Antibody Fv variants against a Micromonospora flavin reductase

The target is flavin reductase from Micromonospora: MTGGAERSGRRSDEHAPVTPGWSCGSCGEDWPCATRRSRLLEEYGDRATLSIYLGSCLAAATQDLHGSSVTSLQDRFIGWLPRGPRSS

The starting Fv, numbered sequentially along each chain: VH: QLQLQESGPGLVKPSETLTLTCTVSGGSITSSGSLWVWIRQPPGKGLEWIGHIFGSGFTNYNPSLKSRVTVSVDTSKNQFSLKLNSVAATDTALYYCARFNLKGKIKFFDIWGQGTLVTVSS VL: QSALTQPASVSGSPGQSITISCTGTSSDFGAFDIVSWYQQHPGKAPELMIYKVSKRPSGVSDRFSGSKSGNTASLTISGLQAEDEADYYCSSVSQNTAFVFGGGTKLTVL

All structures and outcomes here are computed predictions, untested by experiment.

Heavy F100I, in CDR-H3, outperforms the starting design in silico and becomes the current lead. Heavy Phe100 rests against target Thr49, whereas isoleucine makes no lasting contact. The pose shifts: light Phe32 reaches target Ser51, light Thr97 meets target Gly55 and light Lys52 forms a salt bridge with target Asp46, while light Val93 leaves target Ala48. Removing the ring may let the light chain settle more closely.

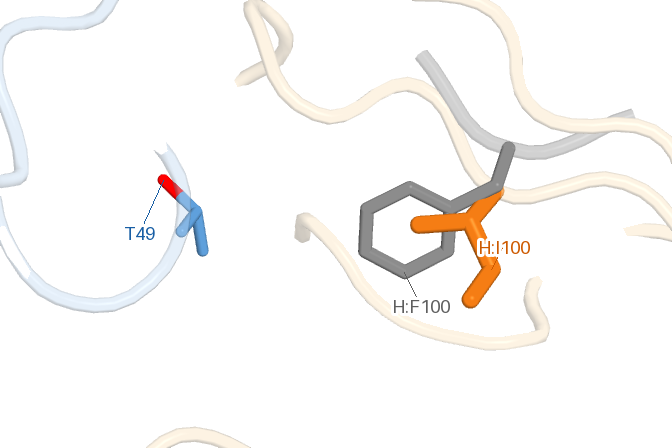
Heavy F100I near target Thr49, with the old side chain in gray, the new one in orange and the target in blue. Dashes in these pictures mark polar contacts in a single prediction; a bond that most other predictions lack is treated as absent in the text.

Light I34S, in CDR-L1, is predicted to be strongly deleterious and is dropped. Light Ile34 lies against target Ala48, and with serine the complex cannot be modelled reliably. A small polar side chain may withdraw nonpolar support that this lead needs.

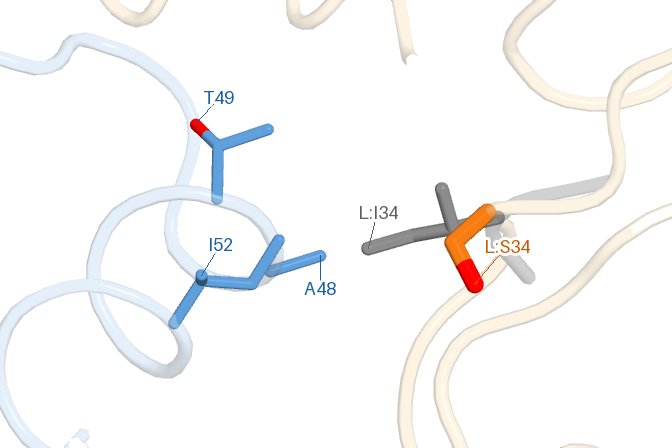
Light I34S laid onto the lead's pose, with target Ala48, Thr49 and Ile52.

Heavy L35D, in CDR-H1, underperforms the current lead in silico by a wide margin. Heavy Leu35 only grazes target Ile52, yet aspartate leaves no dependable binding arrangement. The cost of burying a charge beside a hydrophobic side chain is a plausible cause. Leucine stays.

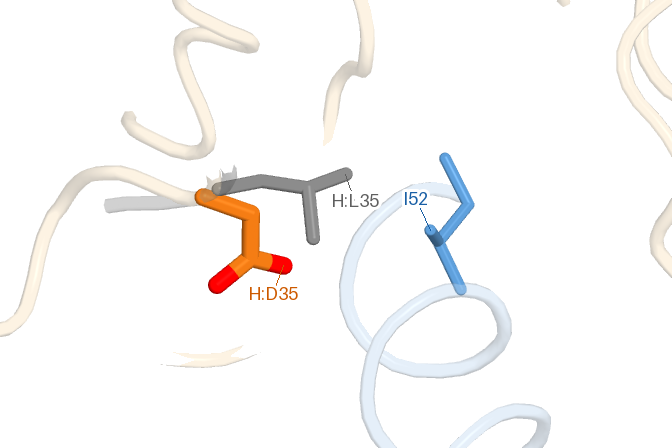
Heavy L35D laid onto the lead's pose, with target Ile52.

Heavy K103R, in CDR-H3, is computed to be unfavorable, so lysine is retained. Heavy Lys103 lies along target Glu43 and Tyr44 and forms a salt bridge with the glutamate. Arginine preserves the charge, but the placement of the Fv becomes uncertain. Its broader guanidinium group may fit this site poorly.

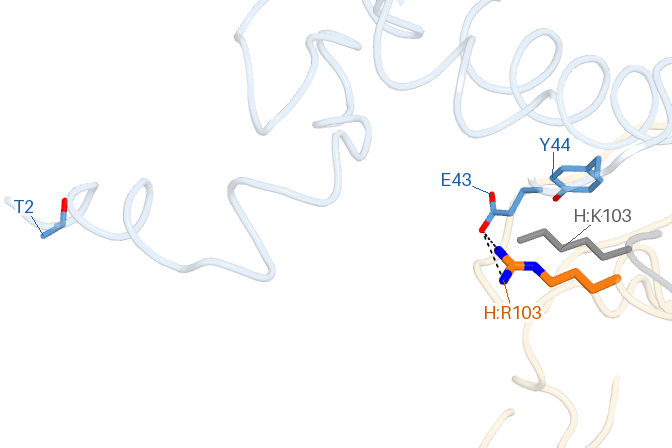
Heavy K103R with target Glu43 and Tyr44.

The CDR-L1 replacement light A31Q is predicted to be neutral and is not kept. Light Ala31 has no persistent contact, and the longer glutamine just brushes target Ile78. So marginal a contact apparently adds little.

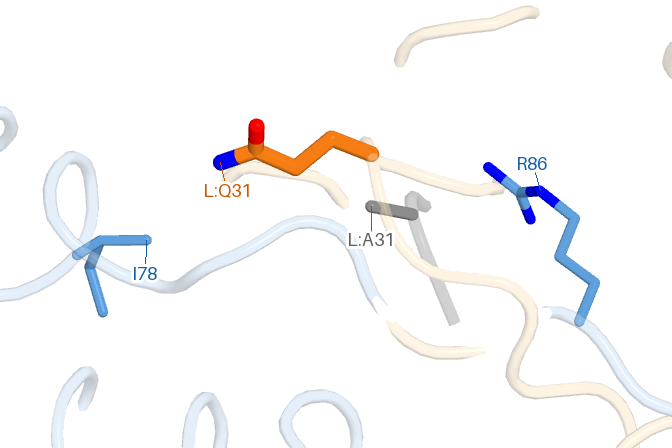
Light A31Q with target Ile78 and Arg86.

Heavy F58L, in CDR-H2, is predicted to be beneficial and joins the current lead. The phenylalanine touches target Trp22, Ser56, Cys57 and Ala60. Leucine keeps Ser56 and Cys57, gives up the others and picks up target Tyr53, while heavy Phe54 loses target Ser56. The branched side chain may fit this helical surface better, even though it covers less of it.

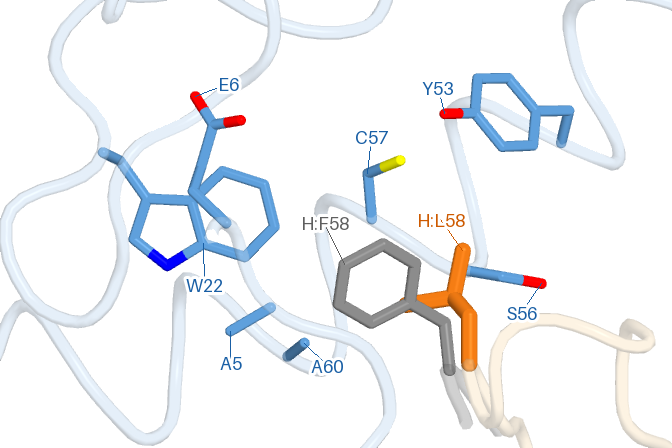
Heavy F58L with target Trp22, Tyr53, Ser56, Cys57 and Ala60.

Light T97N, in CDR-L3, performs on a par with the current lead in silico. Threonine and asparagine both sit against target Gly55, where the absence of a side chain presumably leaves room for either small polar residue. Threonine remains.

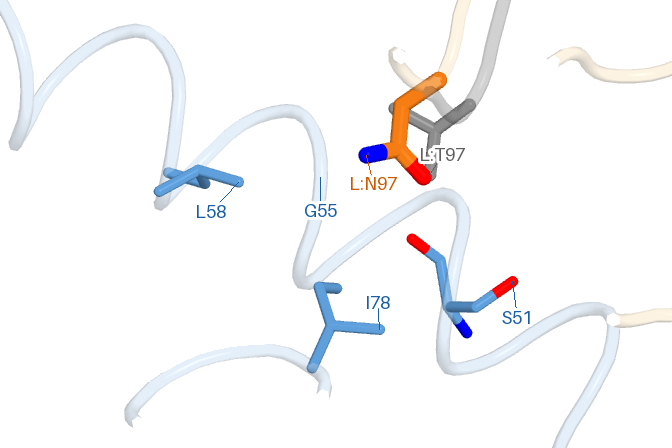
Light T97N with target Ser51, Gly55, Leu58 and Ile78.

Heavy L35I, in CDR-H1, underperforms in silico and is set aside. Both isomers skim target Ile52, but the pose moves. Heavy Phe54 regains target Ser56, while heavy Leu102 loses its backbone hydrogen bond to target Thr49 and light Lys52 loses its salt bridge to target Asp46. Branching closer to the backbone may displace neighboring loops. Together with the aspartate variant, this suggests that both shape and hydrophobicity matter here.

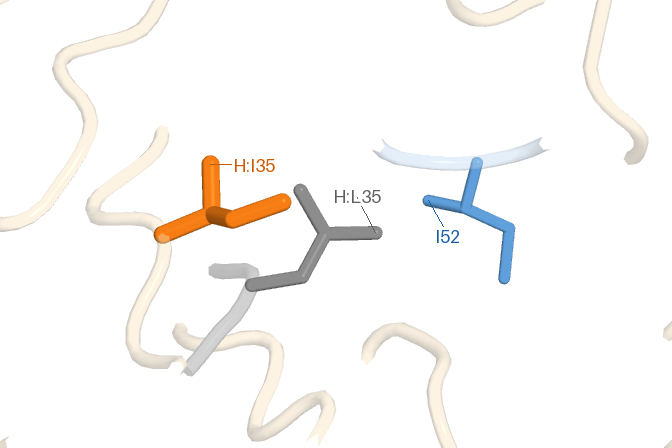
Heavy L35I with target Ile52.

Heavy F108G, in CDR-H3, is computed to be favorable and is carried forward. The ring makes only glancing contact with target Ile52, and glycine has no stable partner. Light Ile34 now meets target Asp46, light Val93 meets target Ala48 and light Thr97 meets target Ser51, although the salt bridge from light Lys52 to target Asp46 breaks. Less bulk or more backbone freedom in CDR-H3 may help the light chain approach.

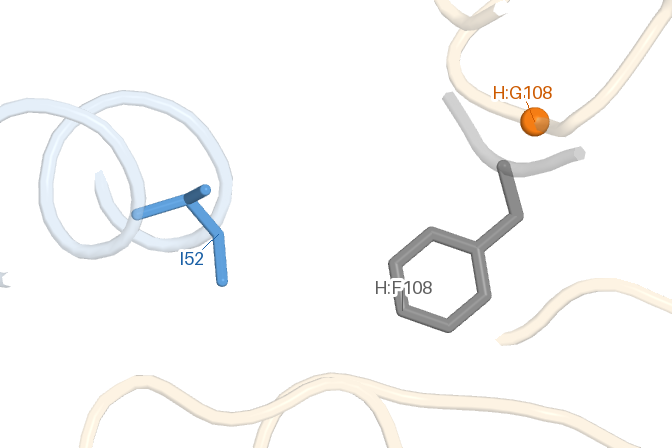
Heavy F108G with target Ile52.

Light I34S, made again on the updated lead, is predicted to be beneficial and is adopted. Isoleucine contacts target Asp46 and Ala48, whereas serine only grazes Ala48. Target Asp46 gains contact with heavy Lys107 and recovers its salt bridge to light Lys52, and light Phe32 reaches target Leu81. Light Val93 releases target Ala48, and light Thr97 releases target Ile78.

Serine may open space for the lysines around the aspartate. The same replacement is strongly deleterious in silico before heavy F58L+F108G, so its effect depends on the background, though no variant separates the roles of those two changes.

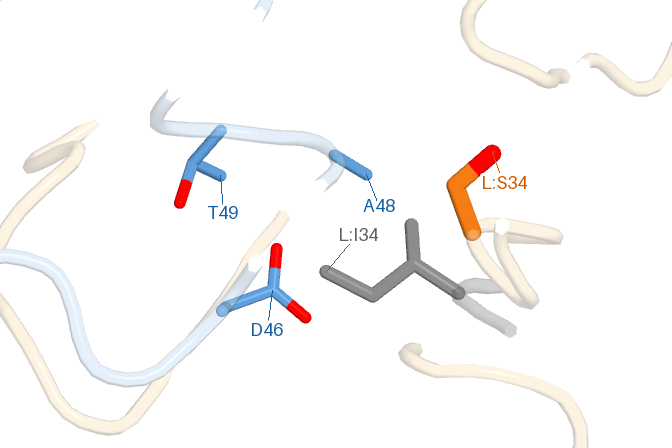
Light I34S with target Asp46, Ala48 and Thr49.

Heavy N60F, in CDR-H2, is predicted to be deleterious. Heavy Asn60 touches target Ser56, and phenylalanine extends to target Cys57 and Ala60 as well. In the shifted pose, heavy Phe54, Pro63 and Leu102 gain target Ser56, Gln63 and Tyr53, respectively. However, heavy Leu58 loses target Tyr53, Ser56 and Cys57. The ring seems to crowd out a better-fitting neighbor, and asparagine is kept.

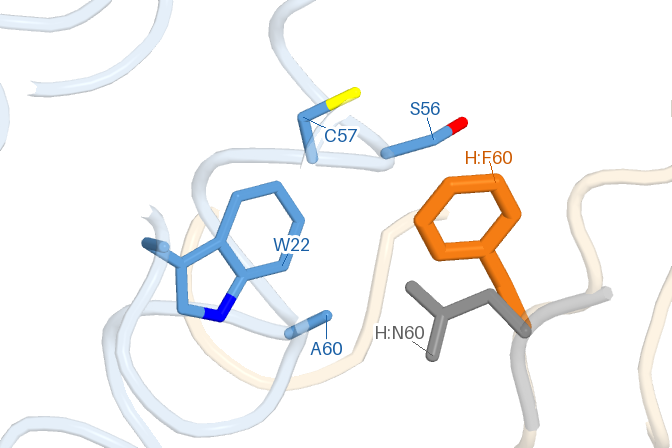
Heavy N60F with target Trp22, Ser56, Cys57 and Ala60, the earlier binder laid onto the variant's pose.

For light F99Y, in CDR-L3, the predicted effect is neutral. Either ring rests on target Ile52, so the added hydroxyl appears tolerated. Light Val93 regains target Ala48 and light Thr97 regains target Ile78, without evident benefit. The current lead keeps phenylalanine.

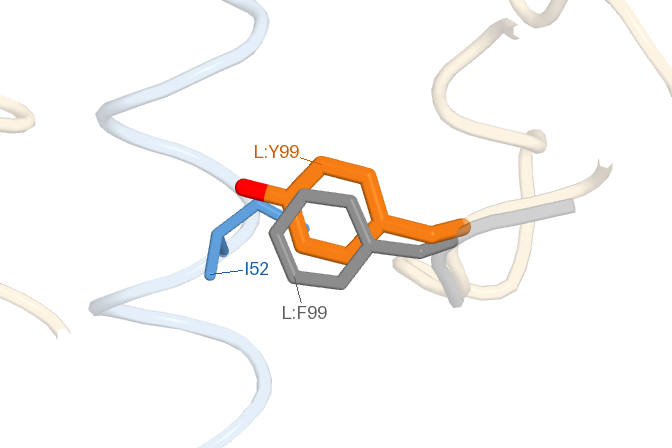
Light F99Y with target Ile52.

Heavy L102K, in CDR-H3, is computed to be unfavorable and is discarded. Leucine nestles against target Tyr44, Thr49 and Ile52, with a backbone hydrogen bond to Thr49. Lysine instead forms a salt bridge with target Glu43 and a hydrogen bond with Tyr44, which it still lies against. Heavy Lys103 loses target Tyr44. Heavy Lys107 gains a salt bridge to target Asp46 but loses target Thr49 and its hydrogen bond to the Tyr44 backbone. The new polar interactions apparently cannot make up for the hydrophobic contacts and the network around them.

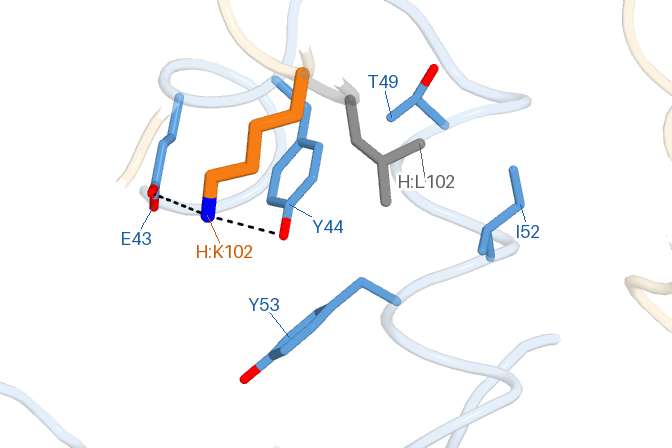
Heavy L102K with target Glu43, Tyr44, Thr49, Ile52 and Tyr53.

Light K52S, in CDR-L2, leaves the prediction essentially unchanged and is not adopted. Lysine touches target Asp46 and pairs with its charge, while serine has no consistent contact. This salt bridge seems dispensable, perhaps because the attraction barely repays the cost of shedding water.

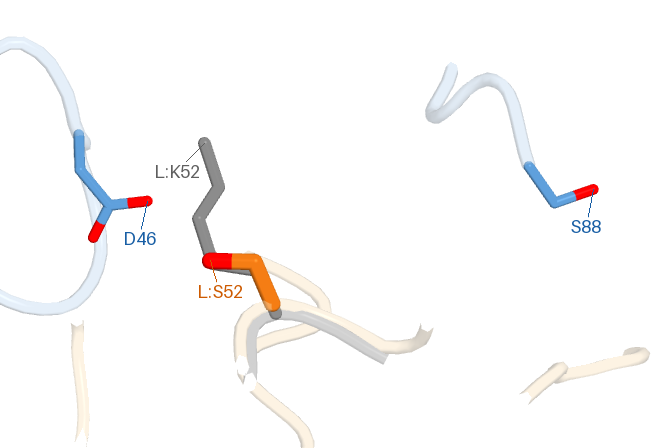
Light K52S with target Asp46 and Ser88.

Heavy K103Y, in CDR-H3, underperforms the current lead in silico, and lysine stays. Tyrosine maintains contact with target Tyr44 but loses target Glu43, including the salt bridge. Heavy Lys107 also loses its hydrogen bond to the target Tyr44 backbone. Since arginine is also computed to be unfavorable, the site probably suits lysine's combination of positive charge and a slim, flexible chain.

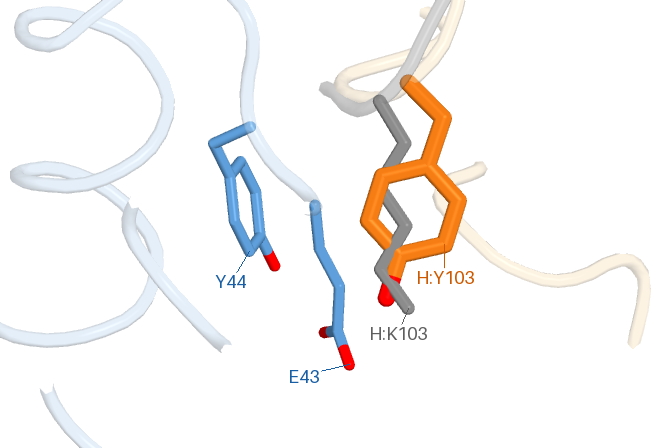
Heavy K103Y with target Glu43 and Tyr44.

The best design overall carries heavy F58L+F100I+F108G and light I34S. It far outperforms the start in silico and has a confidently modelled interface: VH: QLQLQESGPGLVKPSETLTLTCTVSGGSITSSGSLWVWIRQPPGKGLEWIGHIFGSGLTNYNPSLKSRVTVSVDTSKNQFSLKLNSVAATDTALYYCARINLKGKIKGFDIWGQGTLVTVSS VL: QSALTQPASVSGSPGQSITISCTGTSSDFGAFDSVSWYQQHPGKAPELMIYKVSKRPSGVSDRFSGSKSGNTASLTISGLQAEDEADYYCSSVSQNTAFVFGGGTKLTVL

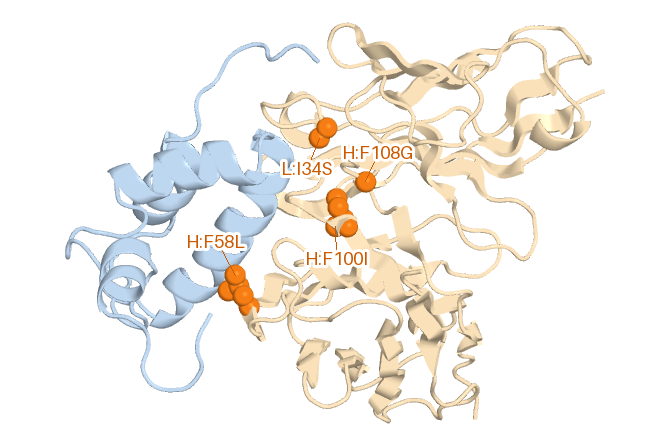
The final complex, with the target in pale blue, the binder in pale orange and side chains that differ from the start as orange spheres.

The predictions favor a binder that covers the target's helical surface around Thr49, Ile52, Tyr53 and Ser56 with well-fitted, mostly nonpolar side chains. Heavy Leu102, light Val93 and an aromatic ring at light 99, either phenylalanine or tyrosine, surround target Ile52. Heavy Phe54 and Leu58 cover target Tyr53, with leucine preferred to phenylalanine at 58. Heavy His52 hydrogen bonds to target Ser56, which also contacts the compact heavy Asn60. Light Phe32 lies over target Arg47, Ala48 and Leu81, and threonine or asparagine at light 97 suits target Gly55. The roles of heavy His52 and Phe54 and of light Phe32 and Val93 rest on modelled contacts alone.

At the acidic edge of the site, the predictions favor lysine at heavy 103, paired with target Glu43. Heavy Lys107, itself never replaced, hydrogen bonds to the target Tyr44 backbone, while the salt bridge from light Lys52 to target Asp46 appears optional. Isoleucine at heavy 100 and glycine at heavy 108 are preferred to phenylalanine despite making no lasting contact, and serine at light 34 is favored only in the background containing heavy F58L+F108G.

The predictions disfavor aspartate or isoleucine in place of heavy Leu35, a bulky ring at heavy 60, lysine at heavy 102, and arginine or tyrosine at heavy 103. More broadly, they favor side chains that leave their neighbors well seated over those that add contacts by displacing them.